Side-chain choices in a minibinder against muconolactone delta-isomerase

A site that mixes hydrocarbon with polar groups poses a double problem: a binder must cover the greasy surface closely while leaving each polar group either a partner or access to water. This site, on muconolactone delta-isomerase from Bacteroidota, set aliphatic and aromatic side chains beside an aspartate, an arginine, an asparagine and exposed backbone.

Target sequence: MKFFSFIFPLLFSFLVSHAQENAQNTPSDSLMITIFMKHHQDKNIEELREIRNQNGFLENFPPPSAKVVNWYVMMGIGQVVTLRIPASELRTLNMAVEKSVWGAFSTEFYPTYDLYPHIRQAKEELSDKQP

Starting minibinder, 77 residues: SDPLFEKILRHAKLVFEVYKELGPPGFVQRVVLAGLLAGLAIWKDERGKELMREVIDFSDDDPKLKYRAQEALKNAN

All structures and outcomes were computed, and none was measured by experiment.

At the start, binder helix 1 lay against target Y113, L90, R91 and the stretch from S28 to L31, while helix 2 reached a patch that included target I33, N94, W102, F109 and P111. Each trial edited the best binder so far, called the incumbent, and was compared with it.

Trial 1. H11N was predicted to bind about as well as the incumbent. Binder H11, in helix 1, had rested against target L31 and Y113 and hydrogen-bonded to Y113 and the S30 backbone. Asparagine kept only the bond to Y113, and binder R10 lost its bond to the target S28 backbone. The contacts did not explain why these losses cost so little. Histidine was retained.

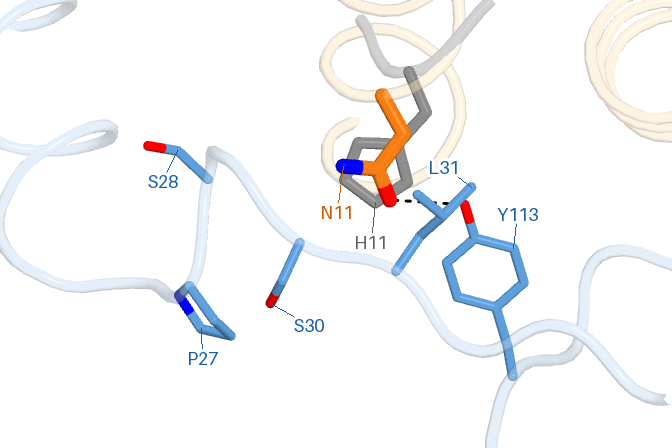
H11N beside target S28, S30, L31 and Y113, with the old side chain gray, the new one orange and target residues blue. Only one of the repeated predictions is pictured each time, with dashes for its possible hydrogen bonds; a bond that most other predictions lack is treated as absent in the text.

Trial 2. H11K yielded a binder expected to grip the target about as firmly as the incumbent. Lysine gave up the contacts with target L31 and Y113 but hydrogen-bonded to the backbone of S28 and S30. Its long, amine-tipped chain suited backbone carbonyls, which may have offset the loss of the ring. The edit was not kept.

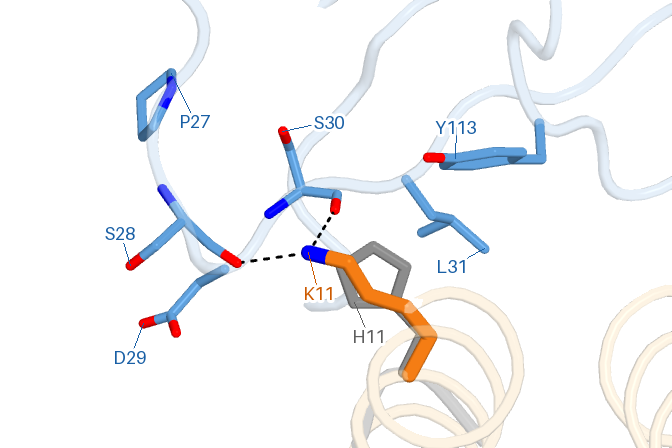
H11K near target S28, S30, L31 and Y113.

Trial 3. Given L36S, predicted binding was essentially unaltered. Leucine in helix 2 had covered target P111 and Y113, whereas the small, polar serine only grazed P111. Elsewhere, binder V18 gained contact with target A87, and binder F27 with target N94 and V97. Either these gains compensated or the leucine had contributed little. The incumbent stood.

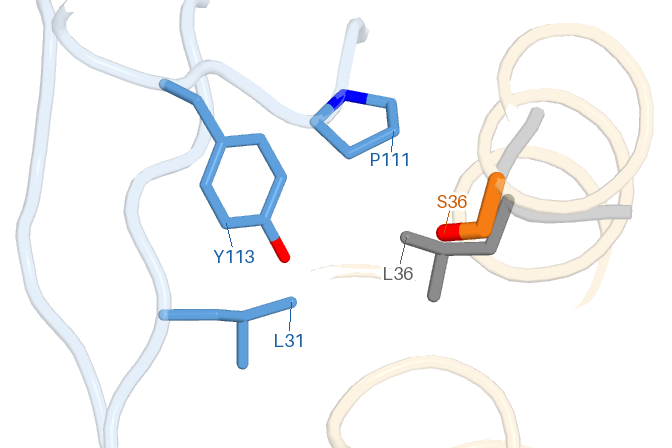
L36S beside target L31, P111 and Y113.

Trial 4. Binding was computed for V15K, which hurt it severely. Valine in helix 1 had nestled against target L90, and the variant could not be placed reliably on the target. A long, charged side chain was probably a poor match for this hydrophobic contact, since burying an amine requires stripping away its water. Valine stayed.

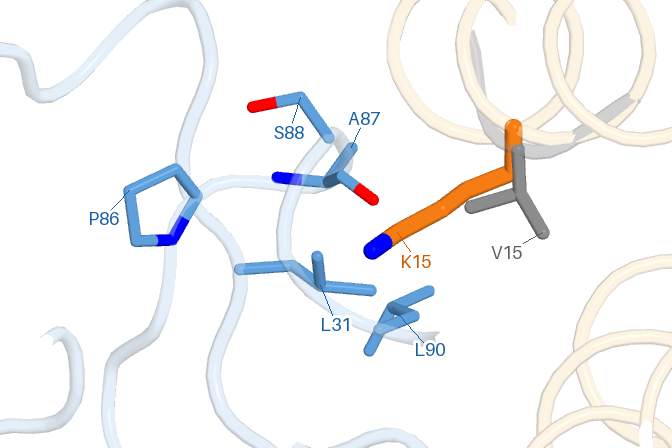
V15K laid onto the earlier design's pose, near target L31, A87 and L90.

Trial 5. L22M was predicted to bind more tightly than the incumbent. Leucine, at the end of helix 1, had leaned on target R91, which methionine only brushed. Binder Q29 also lost its packing against R91, while binder V18 gained target A87. The flexible, unbranched methionine may have let the helix settle differently, although the contacts offered no firm explanation. This variant became the incumbent.

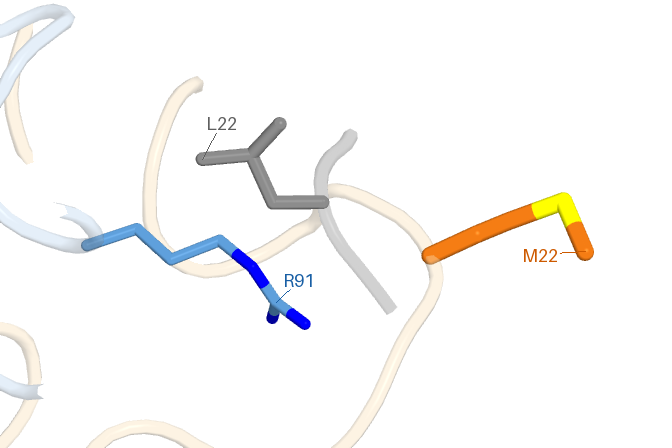
L22M beside target R91.

Trial 6. I42L yielded a binder whose modelled grip roughly matched the incumbent's. Neither residue at this helix 2 position made a lasting contact with the target, so exchanging one hydrophobic isomer for another presumably left the interface undisturbed. The edit was not carried forward.

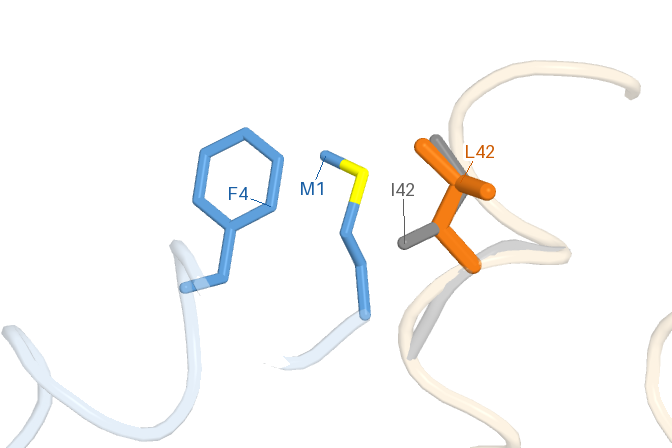
I42L with target M1 and F4, the old binder laid onto the new pose.

Trial 7. Given H11N and L36M together, expected binding was greatly diminished. Binder N11 retained contact with target L31 and a hydrogen bond to Y113, but lost the S30 backbone bond and the packing against Y113. Binder M36 kept target P111 and exchanged Y113 for L31. Uncovering the tyrosine at both positions may have been costly. However, H11N had been neutral in the starting design and L36M was never tried alone, so neither could take the blame. Both were dropped.

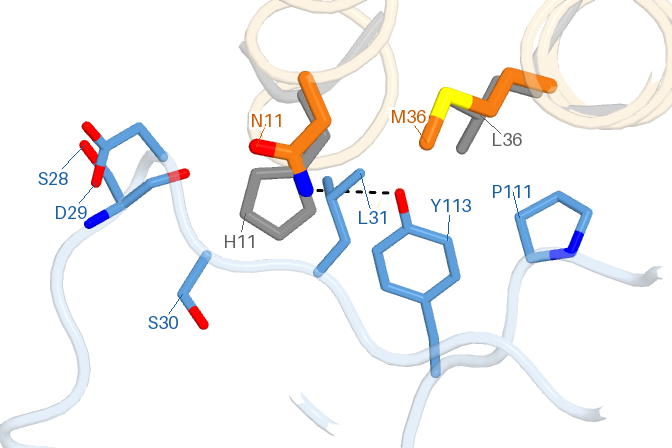
H11N and L36M around target S30, L31, P111 and Y113.

Trial 8. Binding was modelled for V32L, which weakened it. Valine in helix 2 had touched target I33, and the longer leucine also reached L90 and P111. Binder D2, P3 and L4 acquired contacts with target S13, S17 and F12, respectively. More contact thus did not mean a better fit, perhaps because the extra bulk disturbed the seating of the helix. Valine was retained.

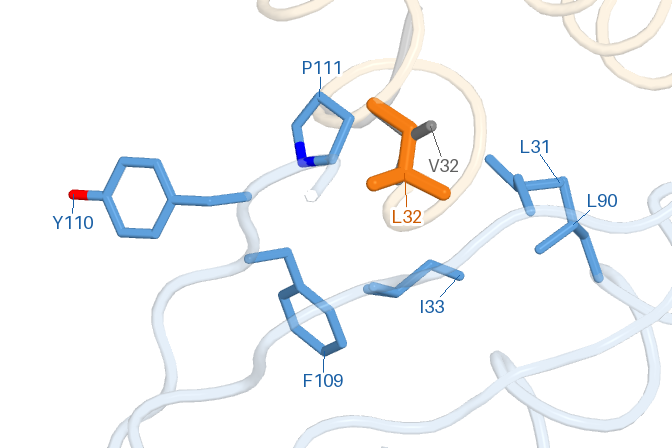
V32L among target I33, L90 and P111, the old binder laid onto the new pose.

Trial 9. L14F was predicted to bind more loosely than the incumbent. Phenylalanine in helix 1 preserved leucine's contact with target D29 and extended to A87, while binder V18 lost its own contact with that alanine. The rigid ring may simply have displaced a neighbor that fitted better. The edit was discarded.

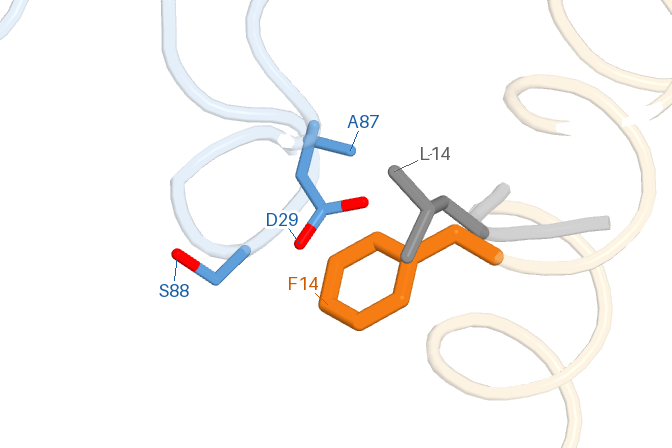
L14F beside target D29, A87 and S88.

Trial 10. H11M with P24I yielded a binder expected to hold the target far less firmly. No dependable bound arrangement emerged. Methionine could not reproduce the hydrogen bonds from binder H11 to target S30 and Y113. Binder P24 had only skimmed target R91, but its ring may have shaped the loop between the helices. The two effects could not be separated, and neither edit was kept.

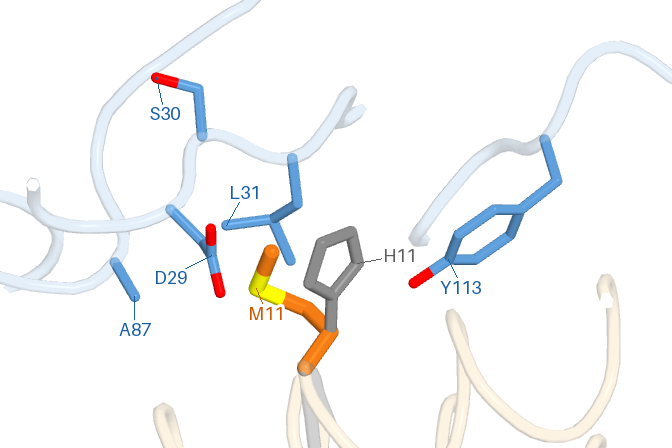
H11M laid onto the earlier design's pose, near target S30, L31 and Y113.

Trial 11. Given V18T, computed binding was about the same. Valine in helix 1 had sat against target A87. Threonine, similar in shape but bearing a hydroxyl, made only glancing contact with A87 and S88, while binder V32 gained target L90. The position appeared to tolerate some polarity without profiting from it, and the incumbent remained.

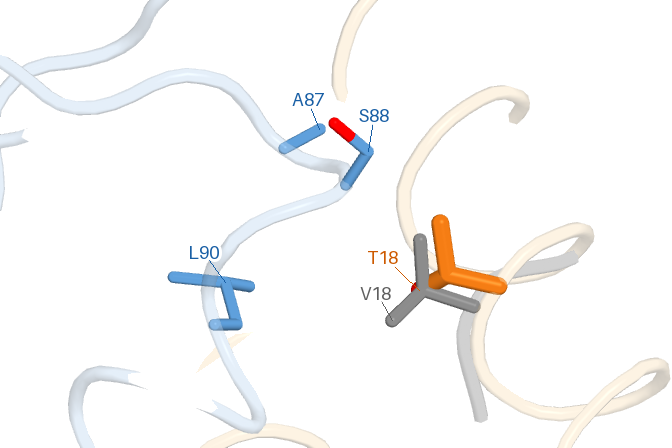
V18T near target A87, S88 and L90.

Trial 12. Binding was evaluated for R10H with V31A, and the pair was predicted to help. In helix 1, binder R10 had formed a salt bridge with target D29, whereas histidine hydrogen-bonded to the S28 backbone. In helix 2, valine's packing against target F109 gave way to alanine's light touch on F109 and P111. Binder V18 shifted from target A87 to S88, the binder G23 backbone bonded to target R91, and binder F27 gained target V97. The smaller side chains may have allowed closer seating, but neither edit was tested alone. Both entered the incumbent.

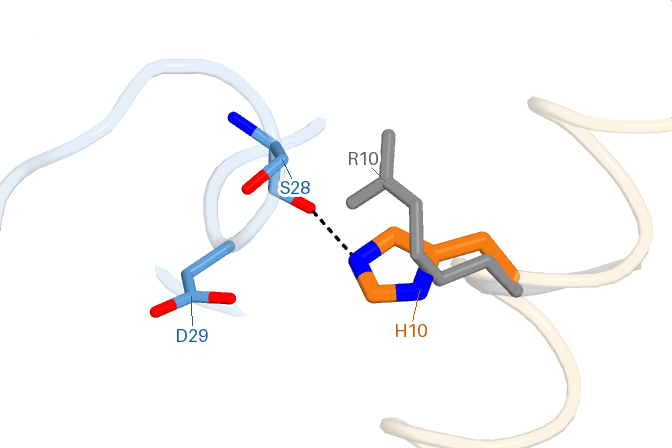
R10H beside target S28 and D29.

Trial 13. H11G with F27A was predicted to loosen binding. Glycine surrendered histidine's hydrogen bonds to target S28, S30 and Y113 and its packing, scarcely reaching Y113. Binder F27, in helix 2, had spread across target N94, V97, E98, W102 and F109, whereas alanine kept only W102 and the backbone bond to N94. Removing either ring could have accounted for the decline, and both were retained.

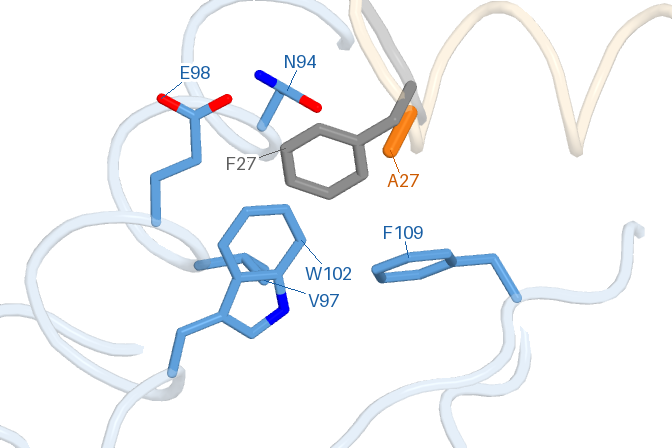
F27A facing target N94, V97, E98, W102 and F109.

Trial 14. V32F yielded a binder with a much weaker predicted grip. Valine had fitted against target I33 and L90, while phenylalanine met L31, M32, I33 and P111. Binder H11 lost its bond to the target S30 backbone, binder G23 its bond to target R91, and binder V18 its contact with target S88. Together with V32L, this suggested a confined space in which larger residues pushed the partners out of register. Valine again stayed.

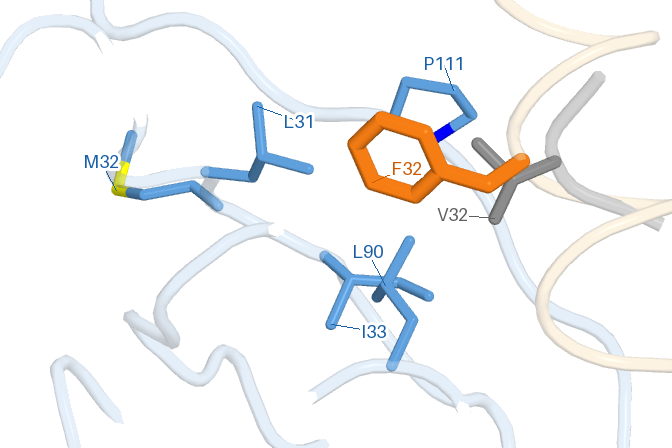
V32F among target L31, M32, I33, L90 and P111.

Trial 15. Given H10T, binding was expected to remain about level. Histidine's hydrogen bond to the target S28 backbone disappeared, and the shorter threonine found no persistent partner. Binder G23 also lost its bond to target R91. Neither bond therefore seemed essential, although renewed contact between binder V18 and target A87 may have compensated. Histidine was kept.

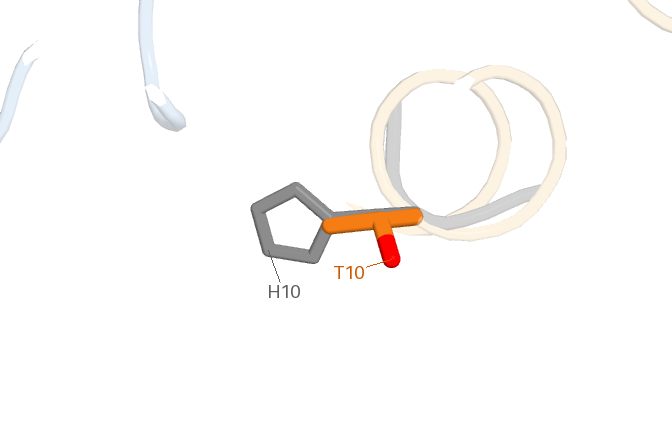
H10T, with the old binder laid onto the new pose and no target residue close enough to be drawn.

Trial 16. Binding was computed for Q29P, which helped it greatly. Glutamine had lain against target L90 and R91 and hydrogen-bonded to R91, whereas proline only lightly met L90 and N94. The backbone bonds from binder G23 and P24 to target R91 vanished too, but binder M22, A31 and V32 gained packing against target N94, F109 and P111, respectively. Proline is often accommodated in the first turn of a helix, and here it may have stiffened the start of helix 2 while letting its neighbors approach the target. The edit was carried forward.

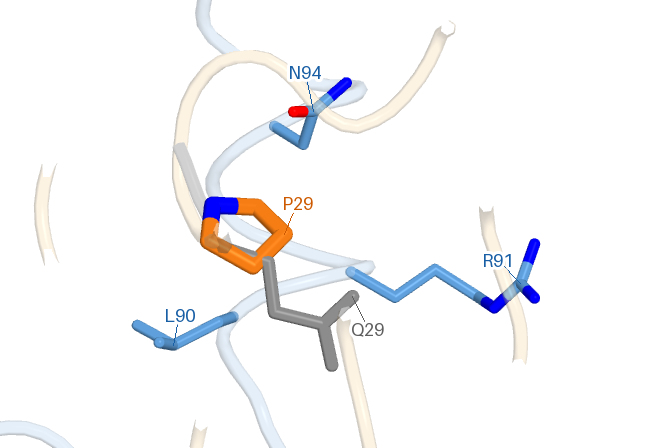
Q29P beside target L90, R91 and N94.

The best design came from trial 16 and combined R10H, L22M, Q29P and V31A. It was predicted to bind far better than the start, and its interface was modelled with confidence.

Final sequence: SDPLFEKILHHAKLVFEVYKEMGPPGFVPRAVLAGLLAGLAIWKDERGKELMREVIDFSDDDPKLKYRAQEALKNAN

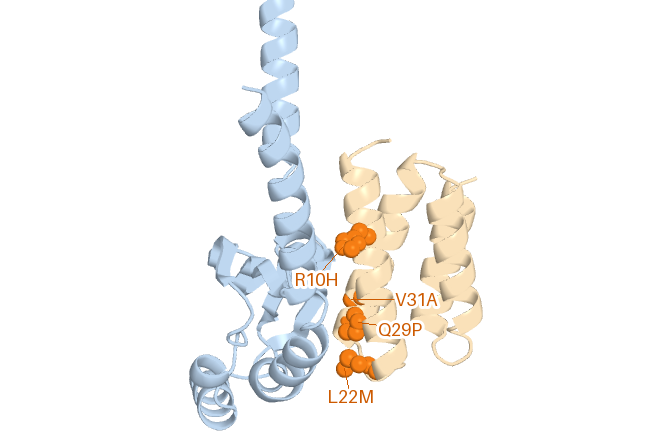
The whole final complex, with the target pale blue, the binder pale orange and the side chains that differ from the start shown as orange spheres.

Overall, the predictions favored a closely fitted hydrophobic face bordered by hydrogen bonds. Binder L4, K7, I8, H11 and L36 surrounded target Y113, binder F27 laid an aromatic ring across target V97, W102 and F109, and the backbones of binder F27 and V28 bonded to target N94. Compact valines were preferred at binder positions 15 and 32, opposite target L90 and I33. The predictions also favored leucine at position 14, methionine at 22, proline at 29 and, as a pair, histidine at 10 with alanine at 31.

Binder positions 10, 18, 36 and 42 each tolerated a single edit. Position 11 accepted other hydrogen-bonding residues alone, but every double edit that removed its histidine lowered predicted binding. The changes to avoid were a lysine at 15, an aromatic ring at 14 and added bulk at 32. On this target, the predictions appeared to reward side chains that fitted the available space more than those that merely touched more of the surface.